Interviewer: The target is the peptidyl-lysine N-acetyltransferase YiaC from Methanimicrococcus.

Target sequence: MRNILPIMIEKANPDEMNEIAELWLKTNLTGQIFIPETYWKNRLKDVKKMLPDSDIYVFKENSKIYGFIGIVENRYVAGLFTDQKSQGKGIGKQLVEFCQKKYDYLELDVYVKNTRAVNFYLKNGFVVDSEKTDDETGEPEYRMRWKK

Starting minibinder: EEEEELLLRLLRRELVEYLANGGDPSDFIRRIRDRFSSDNVEYDDFENDDGDRVFTIFIKIGDDYYLFIFTIN

Predicted complex (target, then binder):
């Protein structure tokens, strides 16, 4: 019998929203260290309220969620988050490519200091449109876009 | 909707067993296209950088999109 490793990307179920919110928090606390931890913890309740109104696609292996991407208004990438232990496995790339097959246009904001994320999006066909300061954090952000 | 549930079961469960027993993915996809009269199935079959064979299926079922990825090593 051959070893088959099934993976699936699909729309998130409503009962998965707490797991998704916890992954959101964990990845921001470890990946956005230039932002105070209290900022992320204080936003968790708001994020949980917004998740049901978003198109959320989850990367699953053996029924466990290792990453997700959230799209609002059929165009804005509100977030892309992958489990830290799974980094280097291309989960983020697969989630973005899934969305690039579904949508004709995507845009997002990413902190300039998050160079790993900036380089990731550049490698996946996004371009920088502009830069602005995020009023809530005081940090500069790039607006990036992709068109099919 | 009964056909949509059948198709998802085939992709989630039966295809895994079919591949594990040495089945040819192209034959499975052909049967899916014939049985469900569907042209909305995108299939790819390639070797990744680690030398493993990878089969991917991107498909719209109802209003939702699904990506199935099967790695054989």
């Amino acid at each position: 019998m051959r070893n088959i490793l099934p993976i699936m990307i699909e729309k998130a179920n409503p009962d998965e929203m707490n797991e998704i919110a916890e992954l959101w928090l964990k990845t921001n606390l470890t990946g956005q260290i230039f932002i105070p931890e209290t900022y992320w913890k204080n936003r968790l309740k708001d994020v949980k309220k917004m998740l049901p109104d978003s198109d959320i696609y989850v990367f699953k292996e053996n029924s466990k969620i290792y990453g997700f991407i959230g799209i609002v208004e059929n165009r804005y990438v509100a977030g892309l988050f992958t489990d830290q232990k799974s980094q280097g496995k291309g989960i983020g790339k697969q989630l973005v490519e899934f969305c690039q097959k579904k949508y004709d246009y995507l845009e997002l904001d990413v902190y300039v200091k998050n160079t790993r994320a900036v380089n990731f999006y550049l490698k996946n066909g996004f371009v920088v449109d502009s830069e602005k300061t995020d009023d809530e954090t005081g940090e500069p952000e790039y607006r990036m876009r992709w068109k099919k | 909707e009964e056909e949509e549930e059948l198709l998802l079961r085939l992709l989630r469960r039966e295809l895994v067993e079919y591949l594990a027993n040495g089945g040819d993915p192209s034959d499975f996809i052909r049967r899916i296209r014939d049985r469900f009269s569907s042209d909305n199935v995108e299939y790819d079959d390639f070797e990744n950088d680690d030398g493993d064979r990878v089969f991917t299926i991107f498909i719209k079922i109802g209003d939702d999109y699904y990506l199935f990825i099967f790695t054989i090593n």

Designer: The structures and binding effects here are model predictions, so experiments might show something different.

Interviewer: What happens with methionine in place of Phe68 and glutamine in place of Asn73, in the binder's third strand?

Designer: This candidate ranks higher and becomes the parent for further substitutions. Met68 still touches target Met8, while Gln73 keeps the backbone pairing with target Asn3 but loses another hydrogen bond to it. The salt bridge to target Glu10 passes from binder Arg12 to Arg9. None of this clearly explains the gain.

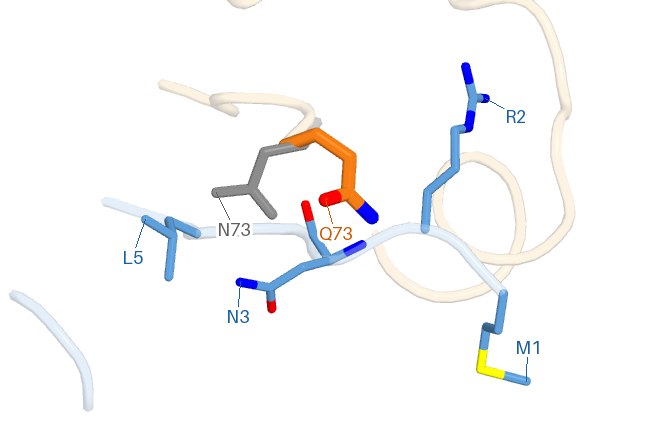
Glutamine (orange) in place of Asn73 (gray), with target Met1, Arg2, Asn3 and Leu5 (blue). Here and below, any dashes link polar atoms that lie close in one sampled model; only those that persist from model to model count as bonds in the text.

Interviewer: And glutamate in place of Phe58, leucine in place of Tyr66 and tyrosine in place of Leu67?

Designer: Predicted binding is far worse, with no reliable pose. Phe58, in the second strand, and Leu67 both met target Phe98, while Tyr66 lay against target Met8 and Glu10. Added charge and bulk may spoil the greasy patch around that phenylalanine.

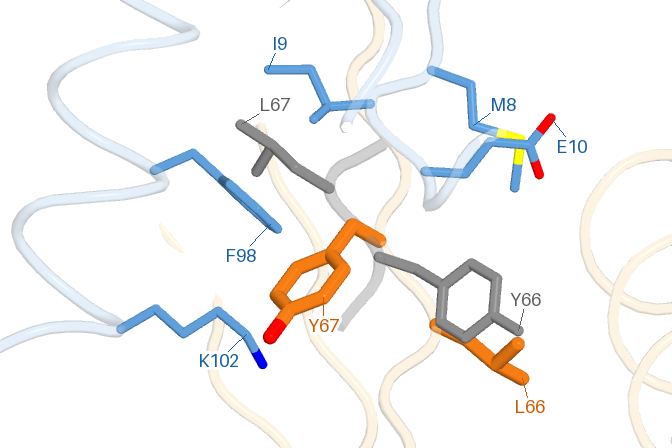
Tyrosine in place of Leu67 and leucine in place of Tyr66, with target Ile9, Glu10 and Phe98.

Interviewer: What about alanine in place of Val16, glutamine in place of Tyr66 and glutamate in place of Ile72?

Designer: That ranks far lower and cannot be placed confidently. Val16, in the first helix, and Ile72 both covered target Ile4. Each substitution removes nonpolar surface, a plausible cause.

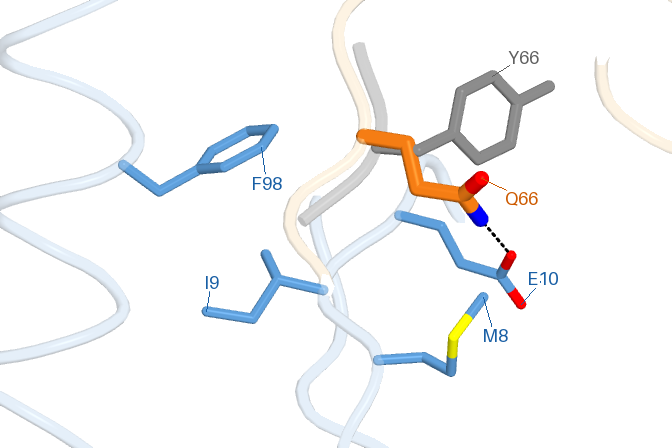
Glutamine in place of Tyr66, with target Met8, Ile9, Glu10 and Phe98.

Interviewer: Lysine in place of Thr71?

Designer: It is predicted to weaken binding, although the backbone bond to target Leu5 survives. Threonine's branched side chain favors strands, so it may support the pairing better.

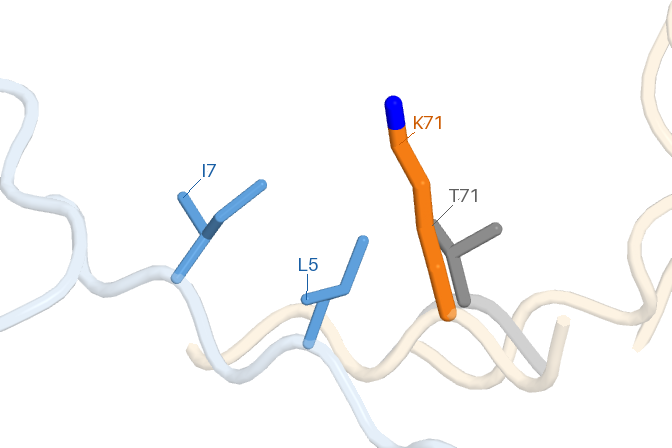
Lysine in place of Thr71, with target Leu5 and Ile7.

Interviewer: Suppose we put phenylalanine in place of both Tyr66 and Leu67, and arginine in place of Ile69?

Designer: The candidate ranks far lower, and its position is uncertain. Ile69 rested on target Ile7, where a charge may fit poorly, though either new ring could also contribute.

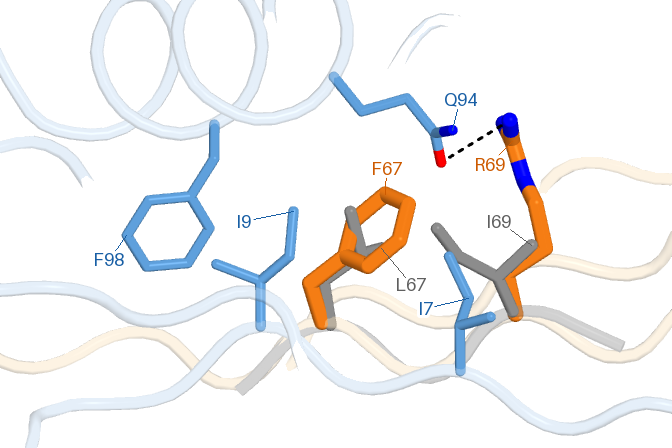
Phenylalanine in place of Leu67 and arginine in place of Ile69, with target Ile7, Ile9, Gln94 and Phe98.

Interviewer: Phenylalanine in place of Ala20, with leucine in place of Phe70?

Designer: This is predicted to bind far worse, without a dependable pose. Ala20, in the first helix, formed a backbone bond with target Arg2, and Phe70 covered target Ile4 and Pro6. Crowding at the first site or lost coverage at the second could be responsible.

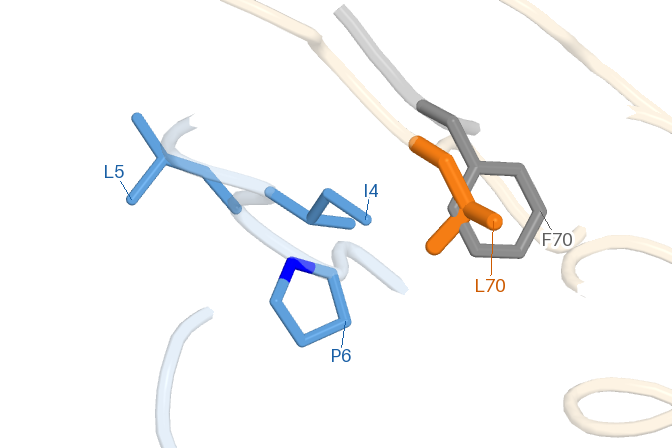
Leucine in place of Phe70, with target Ile4, Leu5 and Pro6.

Interviewer: How does phenylalanine in place of Leu19 fare?

Designer: It ranks far lower, leaving no trustworthy pose. That helix leucine touched target Ile4 and hydrogen-bonded through its backbone to target Arg2. A rigid ring probably fits the space badly.

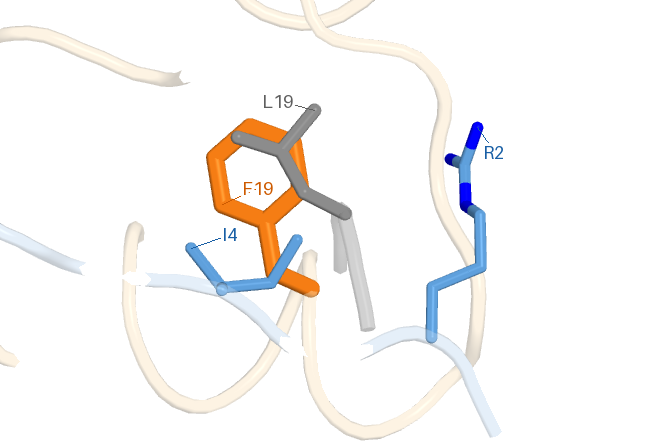
Phenylalanine in place of Leu19, overlaid on the parent's pose, with target Arg2 and Ile4.

Interviewer: Leucine in place of Ala20, tryptophan in place of Tyr66 and methionine in place of Phe70?

Designer: Together they are predicted to weaken binding greatly, and the new contacts are unclear. Again position 20 grows and the ring over target Ile4 and Pro6 disappears, but the tryptophan could matter too.

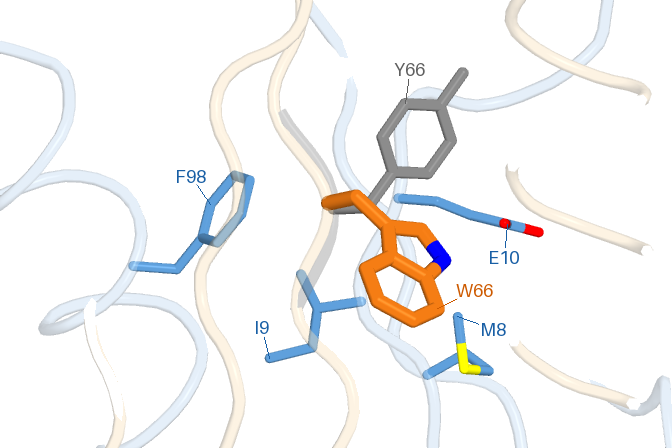
Tryptophan in place of Tyr66, with target Met8, Ile9, Glu10 and Phe98.

Interviewer: What of glutamine in place of Arg12 and serine in place of Tyr65?

Designer: The pair is predicted to strengthen binding and is carried forward. In the first helix, Arg12 touched target Met8, whereas Gln12 meets target Pro6 and hydrogen-bonds to the backbone of target Ile7. Ser65 retains contact with target Phe98 but gives up target Lys102, which now bonds to binder Asp63's backbone. The new hydrogen bonds may help.

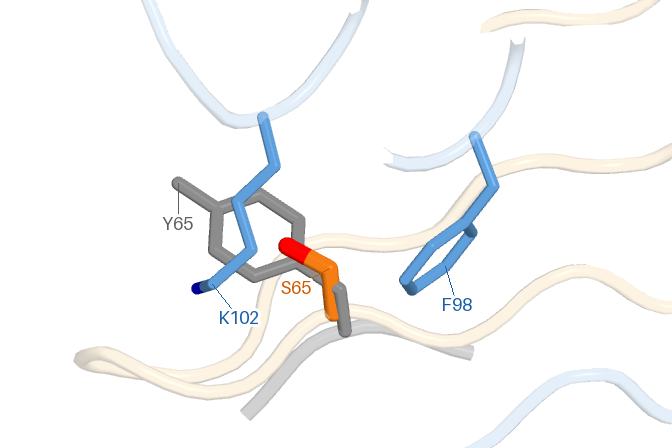
Serine in place of Tyr65, with target Phe98 and Lys102.

Interviewer: And tryptophan in place of Tyr66 by itself?

Designer: It ranks far lower, with no convincing placement. Tyr66 lay against target Glu10, and the larger ring may not fit there. This substitution could have sufficed for the earlier drop.

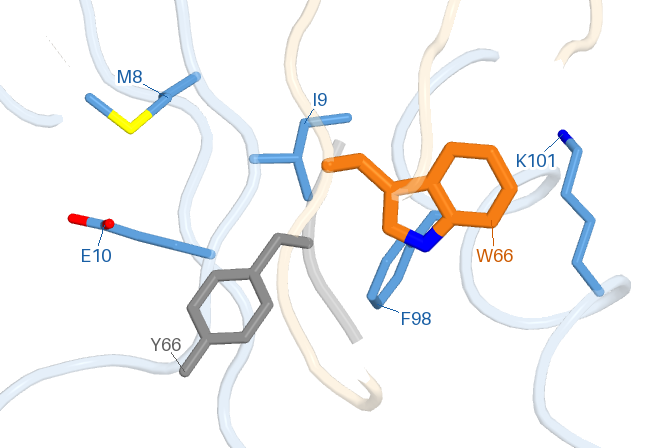
Tryptophan in place of Tyr66, with target Met8, Ile9, Glu10, Phe98 and Lys101.

Interviewer: Isoleucine in place of Leu19, plus arginine in place of Phe58?

Designer: That is predicted to bind worse. Ile19 still meets target Ile4 but loses the bond to target Arg2. Arg58 leaves target Phe98 and brings positive charge beside target Lys101, which probably repels it.

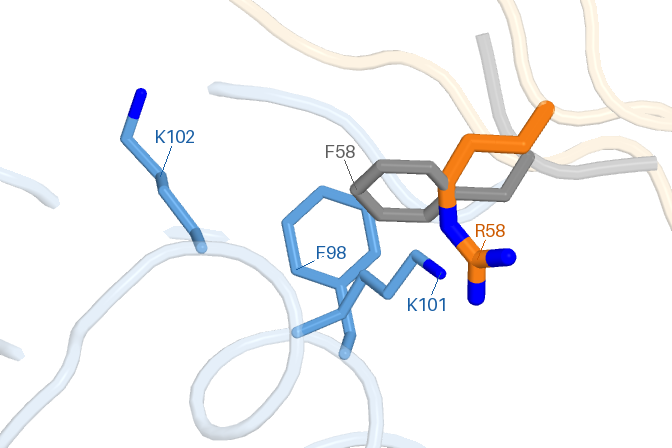
Arginine in place of Phe58, with target Phe98, Lys101 and Lys102.

Interviewer: Methionine in place of Leu8, in the first helix?

Designer: This ranks higher and becomes the parent. Leucine had no consistent target contact, and methionine only grazes the target's own Met8. However, binder Gln12 and Tyr66 now touch that residue too, and Gln73 reaches target Leu5, suggesting an indirect improvement in packing.

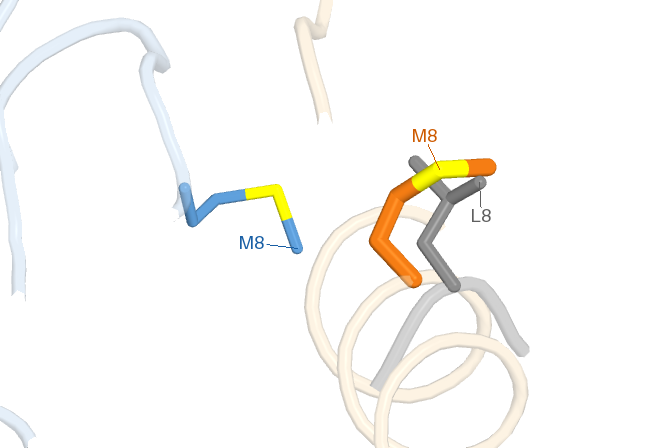
Methionine in place of binder Leu8, with target Met8.

Interviewer: Glutamine in place of the binder's Met8, and glycine in place of Leu67?

Designer: Predicted binding is far worse, with the pose unresolved. Glycine removes the side chain that touched target Ile9 and Phe98 and may loosen the strand, although its effect is not isolated.

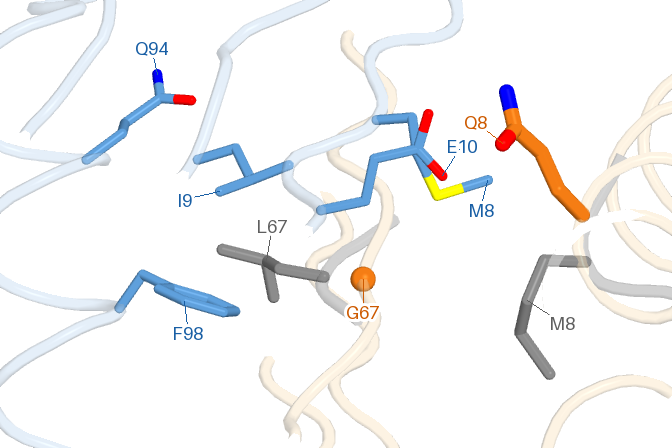
Glycine in place of Leu67 and glutamine in place of binder Met8, overlaid on the parent's pose, with target Met8, Ile9 and Phe98.

Interviewer: How about histidine in place of Arg9 and tryptophan in place of Thr71?

Designer: The candidate ranks far lower and lacks a credible pose. Arg9 reached from the first helix to form a salt bridge with target Glu10, which mostly neutral histidine would struggle to keep. Tryptophan may also disturb the pairing at target Leu5.

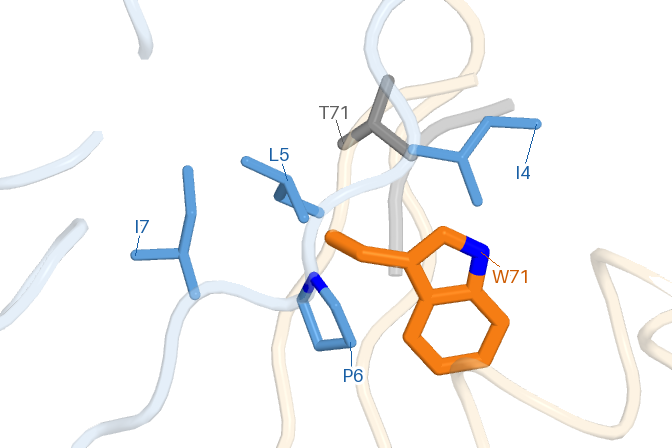
Tryptophan in place of Thr71, with target Ile4, Leu5, Pro6 and Ile7.

Interviewer: Glutamine in place of Glu5, tyrosine in place of Arg35 and valine in place of Ile72?

Designer: This is predicted to bind better, making it the new parent. In the first helix, Gln5 turns a glancing contact with target Asn13 into a hydrogen bond. Val72 keeps touching target Arg2 and Ile4, and position 35, in the second helix, still has no lasting target contact. Binder Ser65 gains a hydrogen bond to target Lys102. Those bonds may help, but no single substitution can take the credit.

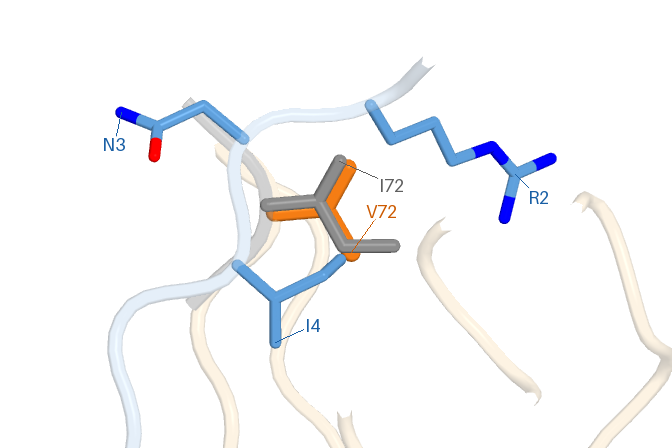
Valine in place of Ile72, with target Arg2, Asn3 and Ile4.

Interviewer: Glutamate in place of Arg31, aspartate in place of Ser65 and asparagine in place of Gln73?

Designer: It ranks far lower. Asp65 gains a salt bridge to target Lys102, but binder Asp44 loses one to target Lys101, and Asn73 no longer reaches target Leu5. Position 31, in the second helix, stays off the interface. These changes hardly explain so large a drop.

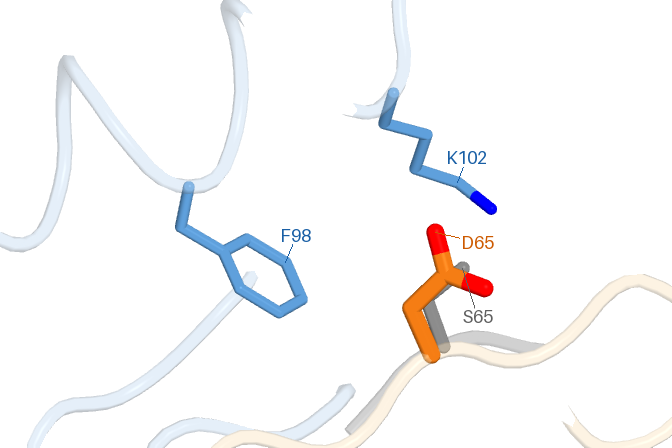
Aspartate in place of Ser65, with target Phe98 and Lys102.

Interviewer: Tyrosine in place of Arg9, serine in place of Asp63 and asparagine in place of Phe70?

Designer: They are predicted to weaken binding sharply, and no clear pose emerges. The charge facing target Glu10 disappears, the loop residue bonded to target Lys102 changes, and a polar group replaces the ring over target Ile4 and Pro6. Any could contribute.

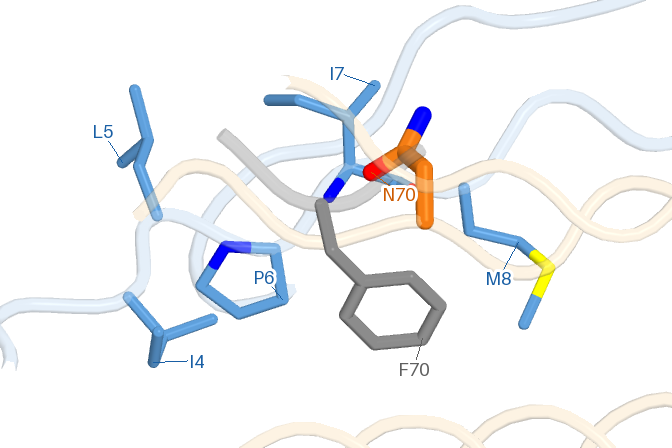
Asparagine in place of Phe70, overlaid on the parent's pose, with target Ile4 through Met8.

Interviewer: Lysine in place of Asp63, with threonine in place of Leu67?

Designer: That ranks about the same, so the parent stays. Lys63 keeps the backbone bond to target Lys102. Thr67 loses target Phe98 but still pairs with and touches target Ile9, perhaps because threonine suits a strand.

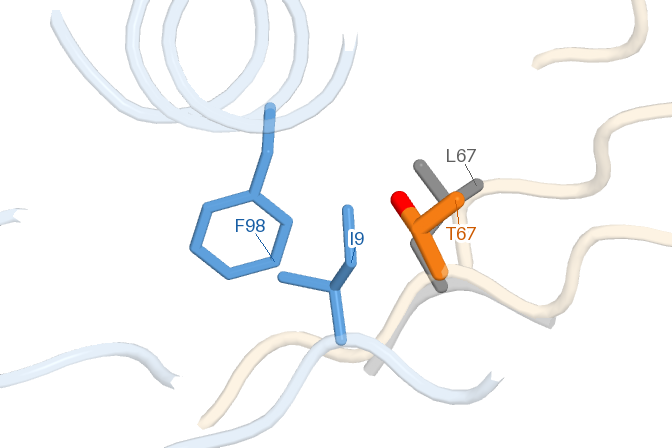
Threonine in place of Leu67, with target Ile9 and Phe98.

Interviewer: Tryptophan in place of Phe58, valine in place of Leu67 and leucine in place of Ile69?

Designer: This candidate ranks lower. Trp58 loses target Phe98, and side-chain contact with target Ile9 shifts from position 67 to Leu69. Binder Asp44 and Ser65 also lose their links to target Lys101 and Lys102. Shape seems to matter even among hydrophobic residues.

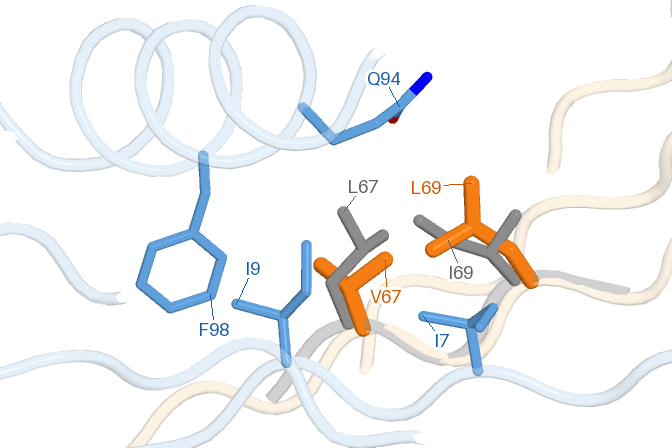
Leucine in place of Ile69 and valine in place of Leu67, with target Ile7, Ile9, Gln94 and Phe98.

Interviewer: Which design ranks highest overall?

Designer: The current parent, carrying Gln5, Met8, Gln12, Tyr35, Ser65, Met68, Val72 and Gln73. It is predicted to bind far better than the start, with a confidently modelled interface.

Its sequence: EEEEQLLMRLLQRELVEYLANGGDPSDFIRRIRDYFSSDNVEYDDFENDDGDRVFTIFIKIGDDSYLMIFTVQ

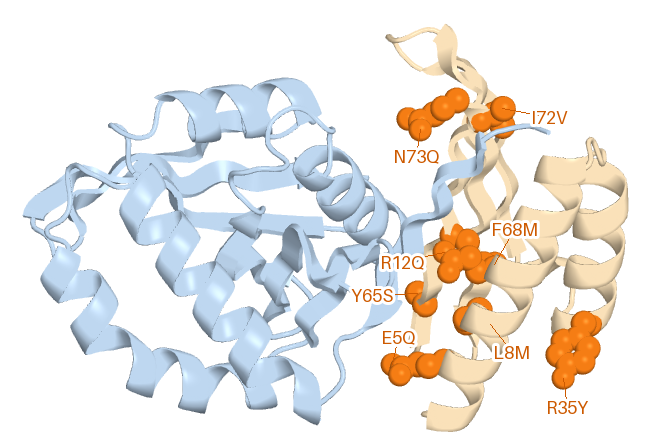
The final complex, with the target pale blue, the binder pale orange and side chains that differ from the start as orange spheres.

Interviewer: So what does this target want from a binder?

Designer: The predictions favor a strand whose positions 67, 69, 71 and 73 pair with the backbone of target Ile9, Ile7, Leu5 and Asn3. Around it they favor well-fitting hydrophobic side chains: binder Val16, Leu19, Phe70 and Val72 over the target's Ile4 and Pro6 patch, Ile69 on target Ile7, and Phe58 on target Phe98. Binder Arg9 and Tyr66 suit target Glu10, and methionine helps at binder position 8. Neutral hydrogen-bonding residues at 5, 12 and 65 accompany gains, though each arrives with other substitutions.

They disfavor phenylalanine at binder position 19, tryptophan at 66 and lysine at 71. Less certainly, since the substitutions come in groups, they argue against charge at 58 or 69, bulk at 20, glycine at 67 and losing the ring at 70.